# Design review: a minibinder for a BTB domain

The target is the BTB domain of Xenopus laevis BTB/POZ domain-containing adapter for CUL3-mediated RhoA degradation protein 2.

Target sequence: KYIRLNVGGCLYYTTVQVLTRHDTMLKAMFSGRMEVLTDKEGWILIDRCGKHFGSILNYLRDDTIALPK

Starting binder sequence: RKEENREFLLEFFISLPEFVFVDPSGFKSFSDYLSLLSGGKPKSKSQKKFKKAYENFDKEVDKILESLDEDESEEELAQKLLNALKKSKKKLQ

Structure prediction before any mutation:
């Protein structure tokens, strides 16, 4: 139910519902179309900078961008 | 402050297309997708169309940031950038 993502060393938990809410490459990863790299503990490895991935997940949830304070 | 929020928006909109643009017919793995975005050569008409849309989005972001009105709020800026993203994604269909 929860998806574990390792994005450039930054660890995130989210749901399939959040990842598939929008027609994105993230949705494609979980539809069975794309090969994903997973470590032996079940973390899906994304070889990209994860600095803003939390904000990307929030965007996918809410369709808005929350500015940092 | 204003500069911090602008820097966030620049960095966010550089990262965001890597995850939210989609061309499901053009890629077999997420790793191949990221390789194309990192400067790899498109290997199909679909990948070429995708890379062009990605590059056009980057140019639009630059235009928006260069033409900022000093009175424009960061929320208005974010909405402009989000609208540009949505237009660019629509072209990929």
């Amino acid at each position: 139910k929860y998806i574990r993502l390792n994005v450039g060393g930054c660890l995130y938990y989210t749901t399939v519902q959040v990842l598939t809410r929008h027609d994105t490459m993230l949705k494609a990863m979980f539809s069975g179309r794309m090969e994903v790299l997973t470590d032996k503990e079940g973390w899906i490895l994304i070889d990209r900078c994860g600095k803003h991935f939390g904000s990307i997940l929030n965007y996918l949830r809410d369709d808005t961008i929350a500015l940092p304070k | 402050r204003k500069e911090e929020n602008r820097e966030f928006l620049l960095e966010f909109f550089i990262s965001l297309p890597e995850f939210v643009f989609v061309d499901p017919s053009g890629f077999k793995s997420f790793s191949d997708y990221l390789s194309l975005l990192s400067g790899g050569k498109p290997k199909s008409k679909s990948q070429k169309k995708f890379k062009k849309a990605y590059e056009n989005f980057d140019k639009e972001v630059d235009k928006i940031l260069e033409s900022l009105d000093e009175d424009e709020s960061e929320e208005e800026l974010a909405q402009k950038l989000l609208n540009a993203l949505k237009k660019s994604k629509k072209k990929l269909q």

All structures and binding effects here come from computation, not from measurement.

## Binder helix 1 and its neighbours

The first variant combines Phe12Ile, Phe30Met and Glu74Phe. In the starting binder, the initial reference, Phe12 rests on target Ser55, Ile56 and Ile65, Phe30 on target Met25, Met29, Met34 and Ile46, and Glu74 grazes target Leu67. The predicted verdict is neutral, and the reference stays. Ile12 meets target His52 instead, Met30 keeps the methionine contacts, and Phe74 covers target Ile65, Ala66 and Leu67. New packing may offset lost packing, but no edit is isolated.

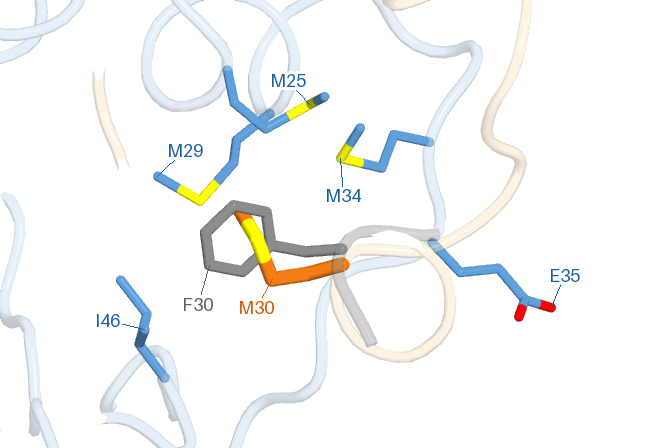
Phe30Met, with the old side chain gray, the new one orange, and target Met25, Met29, Met34, Glu35 and Ile46 blue. Dashes in these pictures mark polar contacts in a single prediction; the discussion ignores those that don't recur across predictions.

Phe19Gln, Phe30Trp and Leu34Glu come together. Binder Phe19 sits among target Val7, Leu26, Ile46, Arg48, Phe53 and Ile56, Phe30 on the target's methionines, and Leu34 against target Arg48. With these edits, the complex is predicted to form less readily. No reliable pose emerges. Polar groups replacing hydrophobic ones are a plausible cause, though the bulkier tryptophan could contribute.

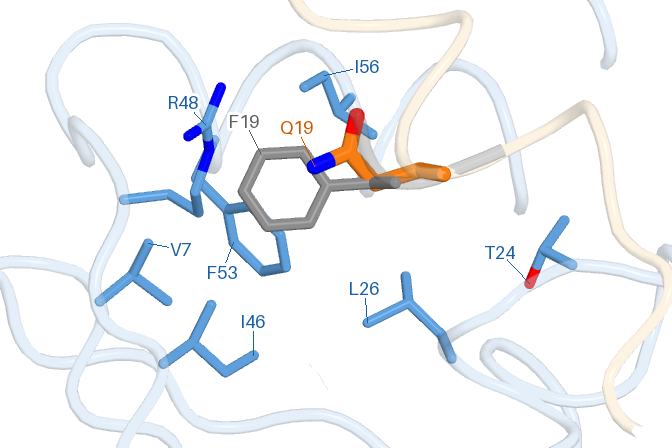
Phe19Gln with target Leu26, Ile46, Arg48, Phe53 and Ile56.

Phe12Arg, Phe19Pro and Glu75Leu replace the same helix 1 aromatics and a helix 4 glutamate that brushes target Leu67. By the model's reckoning, this variant is a far weaker binder than the reference. It cannot be placed with confidence. Lost aromatic packing, a charge near hydrophobic surface and proline's missing backbone hydrogen-bond donor could all play a part.

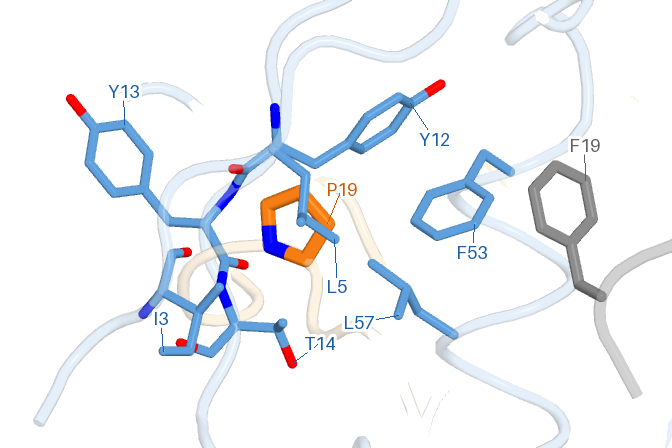
Phe19Pro, laid onto the earlier design's pose, with target Ile3, Leu5, Tyr12, Phe53 and Leu57.

Val20Gln changes the end of binder helix 1, where valine leans on target Thr24. If it is introduced, binding is expected to suffer. The resulting pose is too uncertain to supply contacts, but the site may prefer a compact nonpolar side chain to a flexible amide.

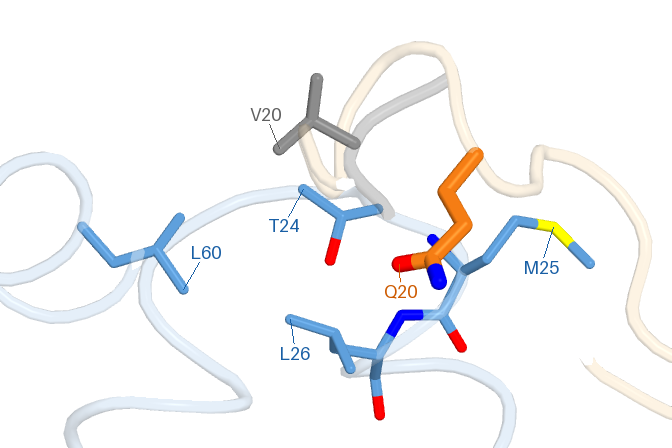
Val20Gln, laid onto the earlier design's pose, with target Thr24, Met25, Leu26 and Leu60.

Val22Glu alters a binder loop residue lying against target Asp23, Thr24 and Met25. The computed verdict is neutral, so valine stays. Glu22 touches target Asp23 despite their like charges, while the binder's own Asp23 gains a salt bridge to target Arg33. Attraction and repulsion may roughly cancel.

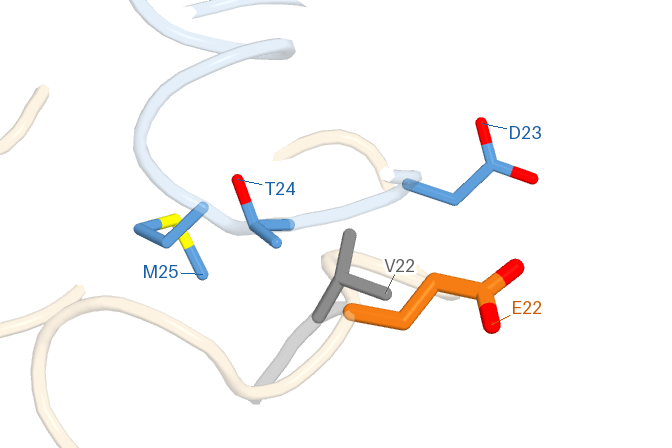
Val22Glu with target Asp23, Thr24 and Met25.

## Around target Arg48, Lys51 and Ile65

Leu34Ser shortens the binder helix 2 residue that rests against target Arg48. Upon this edit, the modelled complex forms more readily, and the variant becomes the reference. Ser34 hydrogen-bonds to target Arg48 and the backbone of target Asp47, while binder Phe30 and Leu37 now pack against the arginine. A small hydroxyl probably suits this polar loop and lets its neighbours approach.

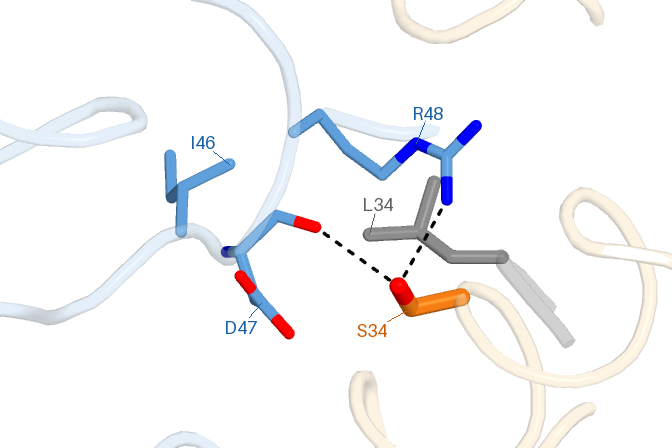
Leu34Ser with target Ile46, Asp47 and Arg48.

Ala78Lys lengthens a binder helix 4 residue with no consistent target contact. The model rates this variant a weaker binder than the reference. Lys78 reaches target Ile65 and bonds to its backbone, but backbone hydrogen bonds from binder Phe19 to target Met25 and binder Phe30 to target Glu35 disappear. The local gain seems to disturb the fit elsewhere.

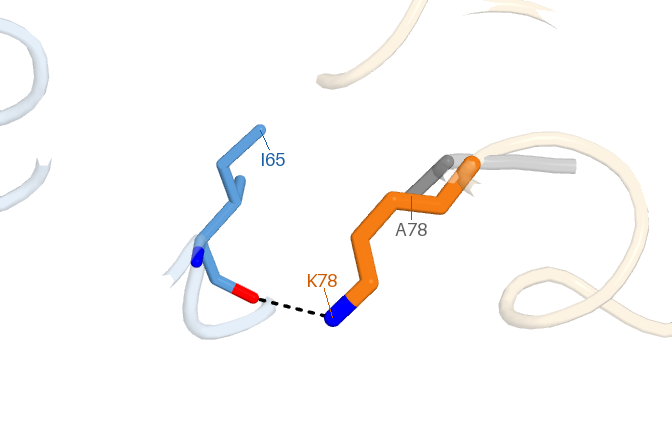
Ala78Lys with target Ile65.

Glu11Ser replaces a binder helix 1 glutamate that forms a salt bridge with target Lys51 and a hydrogen bond with target His52. If it is introduced, the prediction is severe impairment. Ser11 only skims target Cys49 and Ile56, the pose shifts, and binder Glu18 loses its salt bridge to target Arg48. The long acidic side chain likely holds the helix in register.

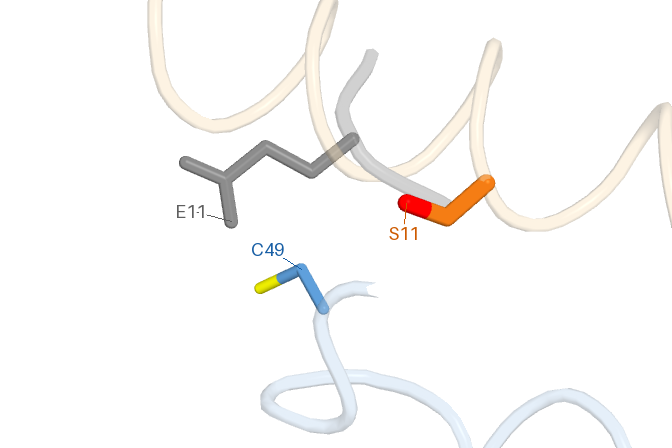
Glu11Ser, with the old binder laid onto the new pose, and target Cys49.

Ser15Glu, Glu18Val and Glu74Asp arrive together. Binder Ser15 lightly touches target Cys49 and Ile56, Glu18 pairs with target Arg48, and Glu74 grazes target Leu67. The predicted verdict is a gain, and all three edits enter the reference. Glu15 takes over the salt bridge, Val18 packs against the same arginine, and Asp74 stays peripheral; binder Ser34 loses its bond to target Asp47. Giving arginine both a countercharge and a nonpolar neighbour may help, but no single edit can be credited.

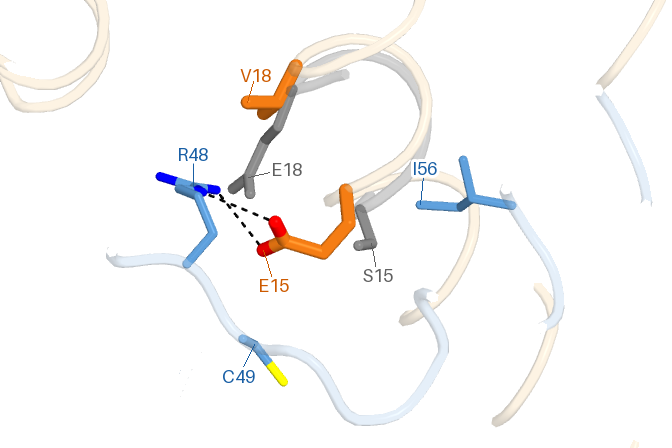
Ser15Glu and Glu18Val with target Arg48, Cys49 and Ile56.

## Around target Thr24 and Met25

Phe27Val shrinks a binder loop residue that lies on target Met25. Upon this edit, the complex is predicted to form less readily. Val27 still reaches the methionine, but backbone hydrogen bonds from binder Phe21 to target Met25 and binder Phe30 to target Glu35 are lost. The ring may brace the loop so that these bonds line up.

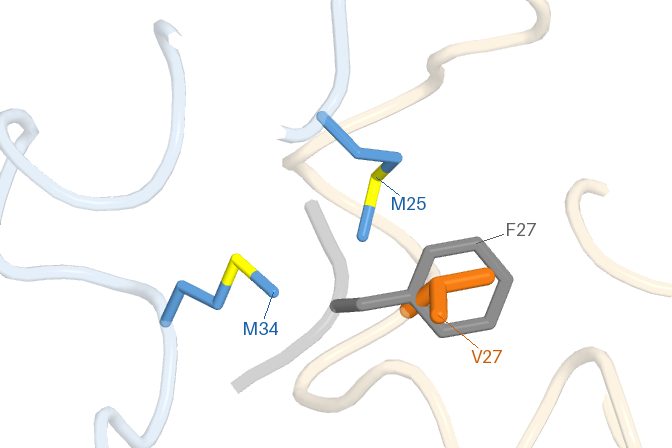
Phe27Val with target Met25 and Met34.

Val20Glu puts a charge where the binder's valine now only brushes target Asp23, Thr24, Met25 and Tyr59. By the model's reckoning, the variant binds more weakly than the reference. Glu20 makes similarly faint contacts, which explain little. As with glutamine, a polar group may lose some water here without finding a partner.

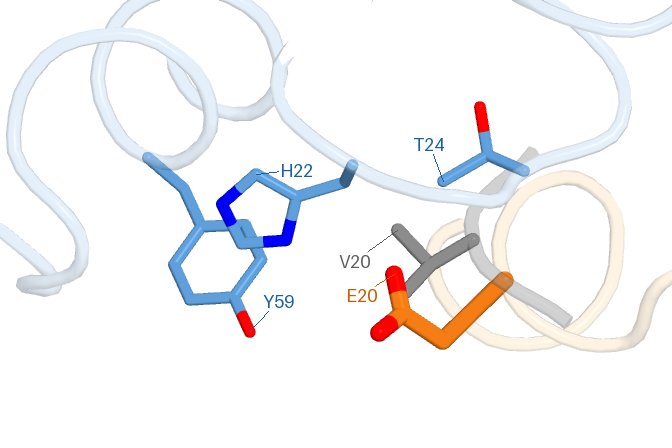
Val20Glu with target His22, Thr24 and Tyr59.

Phe27Leu swaps the binder's ring on target Met25 for a side chain larger than valine. If it is introduced, predicted binding is impaired. Leu27 holds no stable target contact, and the same backbone bonds vanish as with valine. Hydrophobicity alone appears insufficient; the ring's size or flatness probably matters.

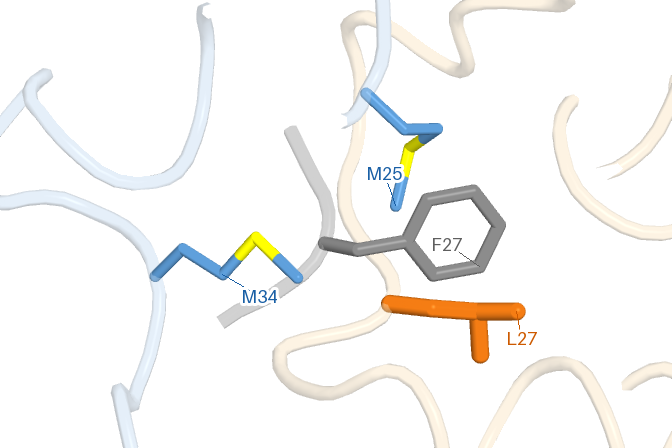
Phe27Leu with target Met25 and Met34.

## The binder's N-terminus and helices 1 and 2

Arg1Ser changes the binder's first residue, which has no lasting contact with the target. The computed verdict is a gain, and this variant becomes the reference. Ser1 has no lasting contact either, so the interface does not explain the result.

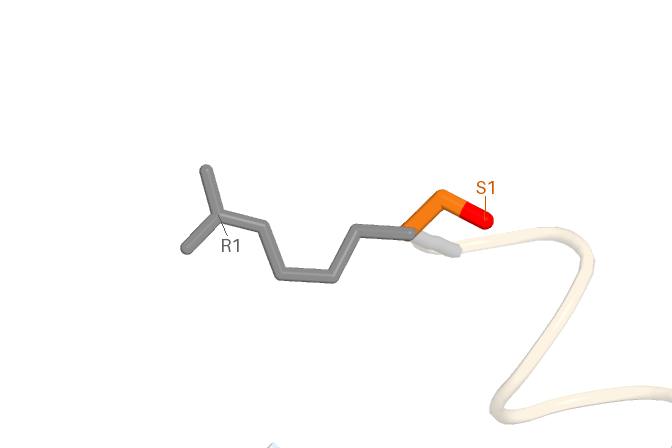
Arg1Ser, with no target residue close enough to be drawn.

Leu16Asp replaces a binder helix 1 leucine seated on target Ile56 and Tyr59. Upon this edit, the modelled complex forms far less readily. Asp16 pairs with target Arg48, binder Glu15 and Val18 lose their hold on that arginine, and binder Phe19 loses its backbone bond to target Met25. The new salt bridge apparently just displaces an existing one, at the cost of hydrophobic packing.

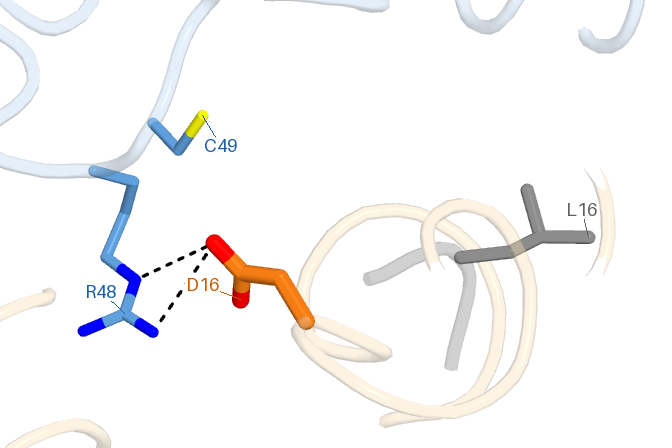
Leu16Asp, with the old binder laid onto the new pose, and target Arg48 and Cys49.

Glu3Lys reverses a charge early in binder helix 1, at a position without persistent target contact. The model judges the variant about as good a binder as the reference, which is retained. Lys3 also stays free of the target, which probably accounts for the tolerance.

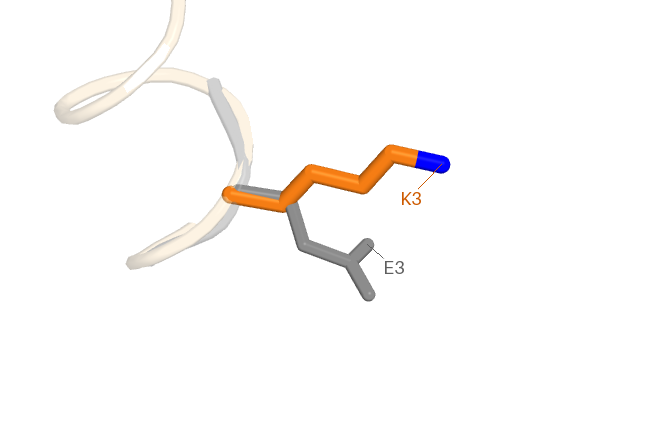
Glu3Lys, with no target residue near enough to be drawn.

Val20Glu returns on the reference carrying Ser1, where the valine lightly touches target Asp23, Thr24, Met25, Tyr59 and Leu60. If it is introduced here, binding is expected to fall sharply. Glu20 makes only glancing contacts, and backbone bonds from binder Phe19 to target Leu26 and binder Phe21 to target Met25 are lost. An unpaired carboxylate near target Asp23 may unsettle this backbone pairing.

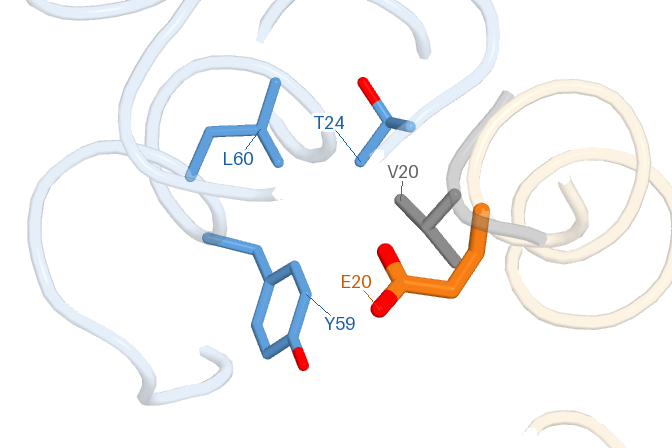
Val20Glu with target Thr24, Tyr59 and Leu60.

Tyr33Gln removes a binder helix 2 ring that rests on target Met25. The predicted verdict is a loss. Gln33 scarcely reaches the methionine, and binder Phe19 and Phe21 again lose their backbone bonds to target Leu26 and Met25. An aromatic face likely cradles methionine better than an amide does.

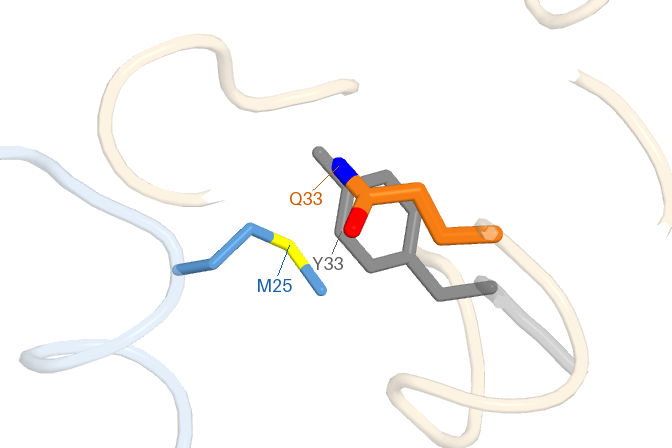
Tyr33Gln with target Met25.

## The whole interface

The best design carries Arg1Ser, Ser15Glu, Glu18Val, Leu34Ser and Glu74Asp. It is predicted to bind far better than the start, with a confidently modelled interface.

Final binder sequence: SKEENREFLLEFFIELPVFVFVDPSGFKSFSDYSSLLSGGKPKSKSQKKFKKAYENFDKEVDKILESLDEDESDEELAQKLLNALKKSKKKLQ

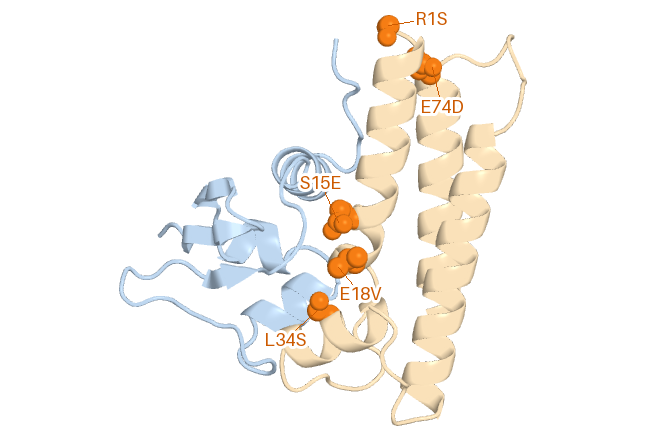
The final complex, with the target pale blue, the binder pale orange and side chains that differ from the start as orange spheres.

The predictions favor a hydrophobic face on binder helix 1, with Phe19 among target Leu26, Ile46, Phe53 and Ile56, and Leu16 on target Ile56 and Tyr59. Binder Phe8, Leu9, Phe12 and Phe13 extend this face toward target Ile65 and Leu67. Of these binder residues, only Leu16 is tested alone.

They also favor acidic partners for the target's basic residues: binder Glu11 for target Lys51, and binder Glu15, alongside nonpolar Val18, for target Arg48. Serine is preferred to leucine at binder position 34, although its hydrogen bonds do not persist in the final model. Around target Met25, the preference is for aromatic rings at binder positions 27 and 33 and a compact nonpolar valine at 20, which appear to support backbone pairing with the target.

The edits to avoid, on these predictions, are a short polar residue at binder position 11, an acid at 16, polar groups at 20, loss of the rings at 27 or 33, and lysine at 78. Replacing Phe19 is also suspect. A new contact is not enough in itself: weaker predicted binders repeatedly lose backbone hydrogen bonds to target Met25, Leu26 or Glu35, even while gaining contacts elsewhere.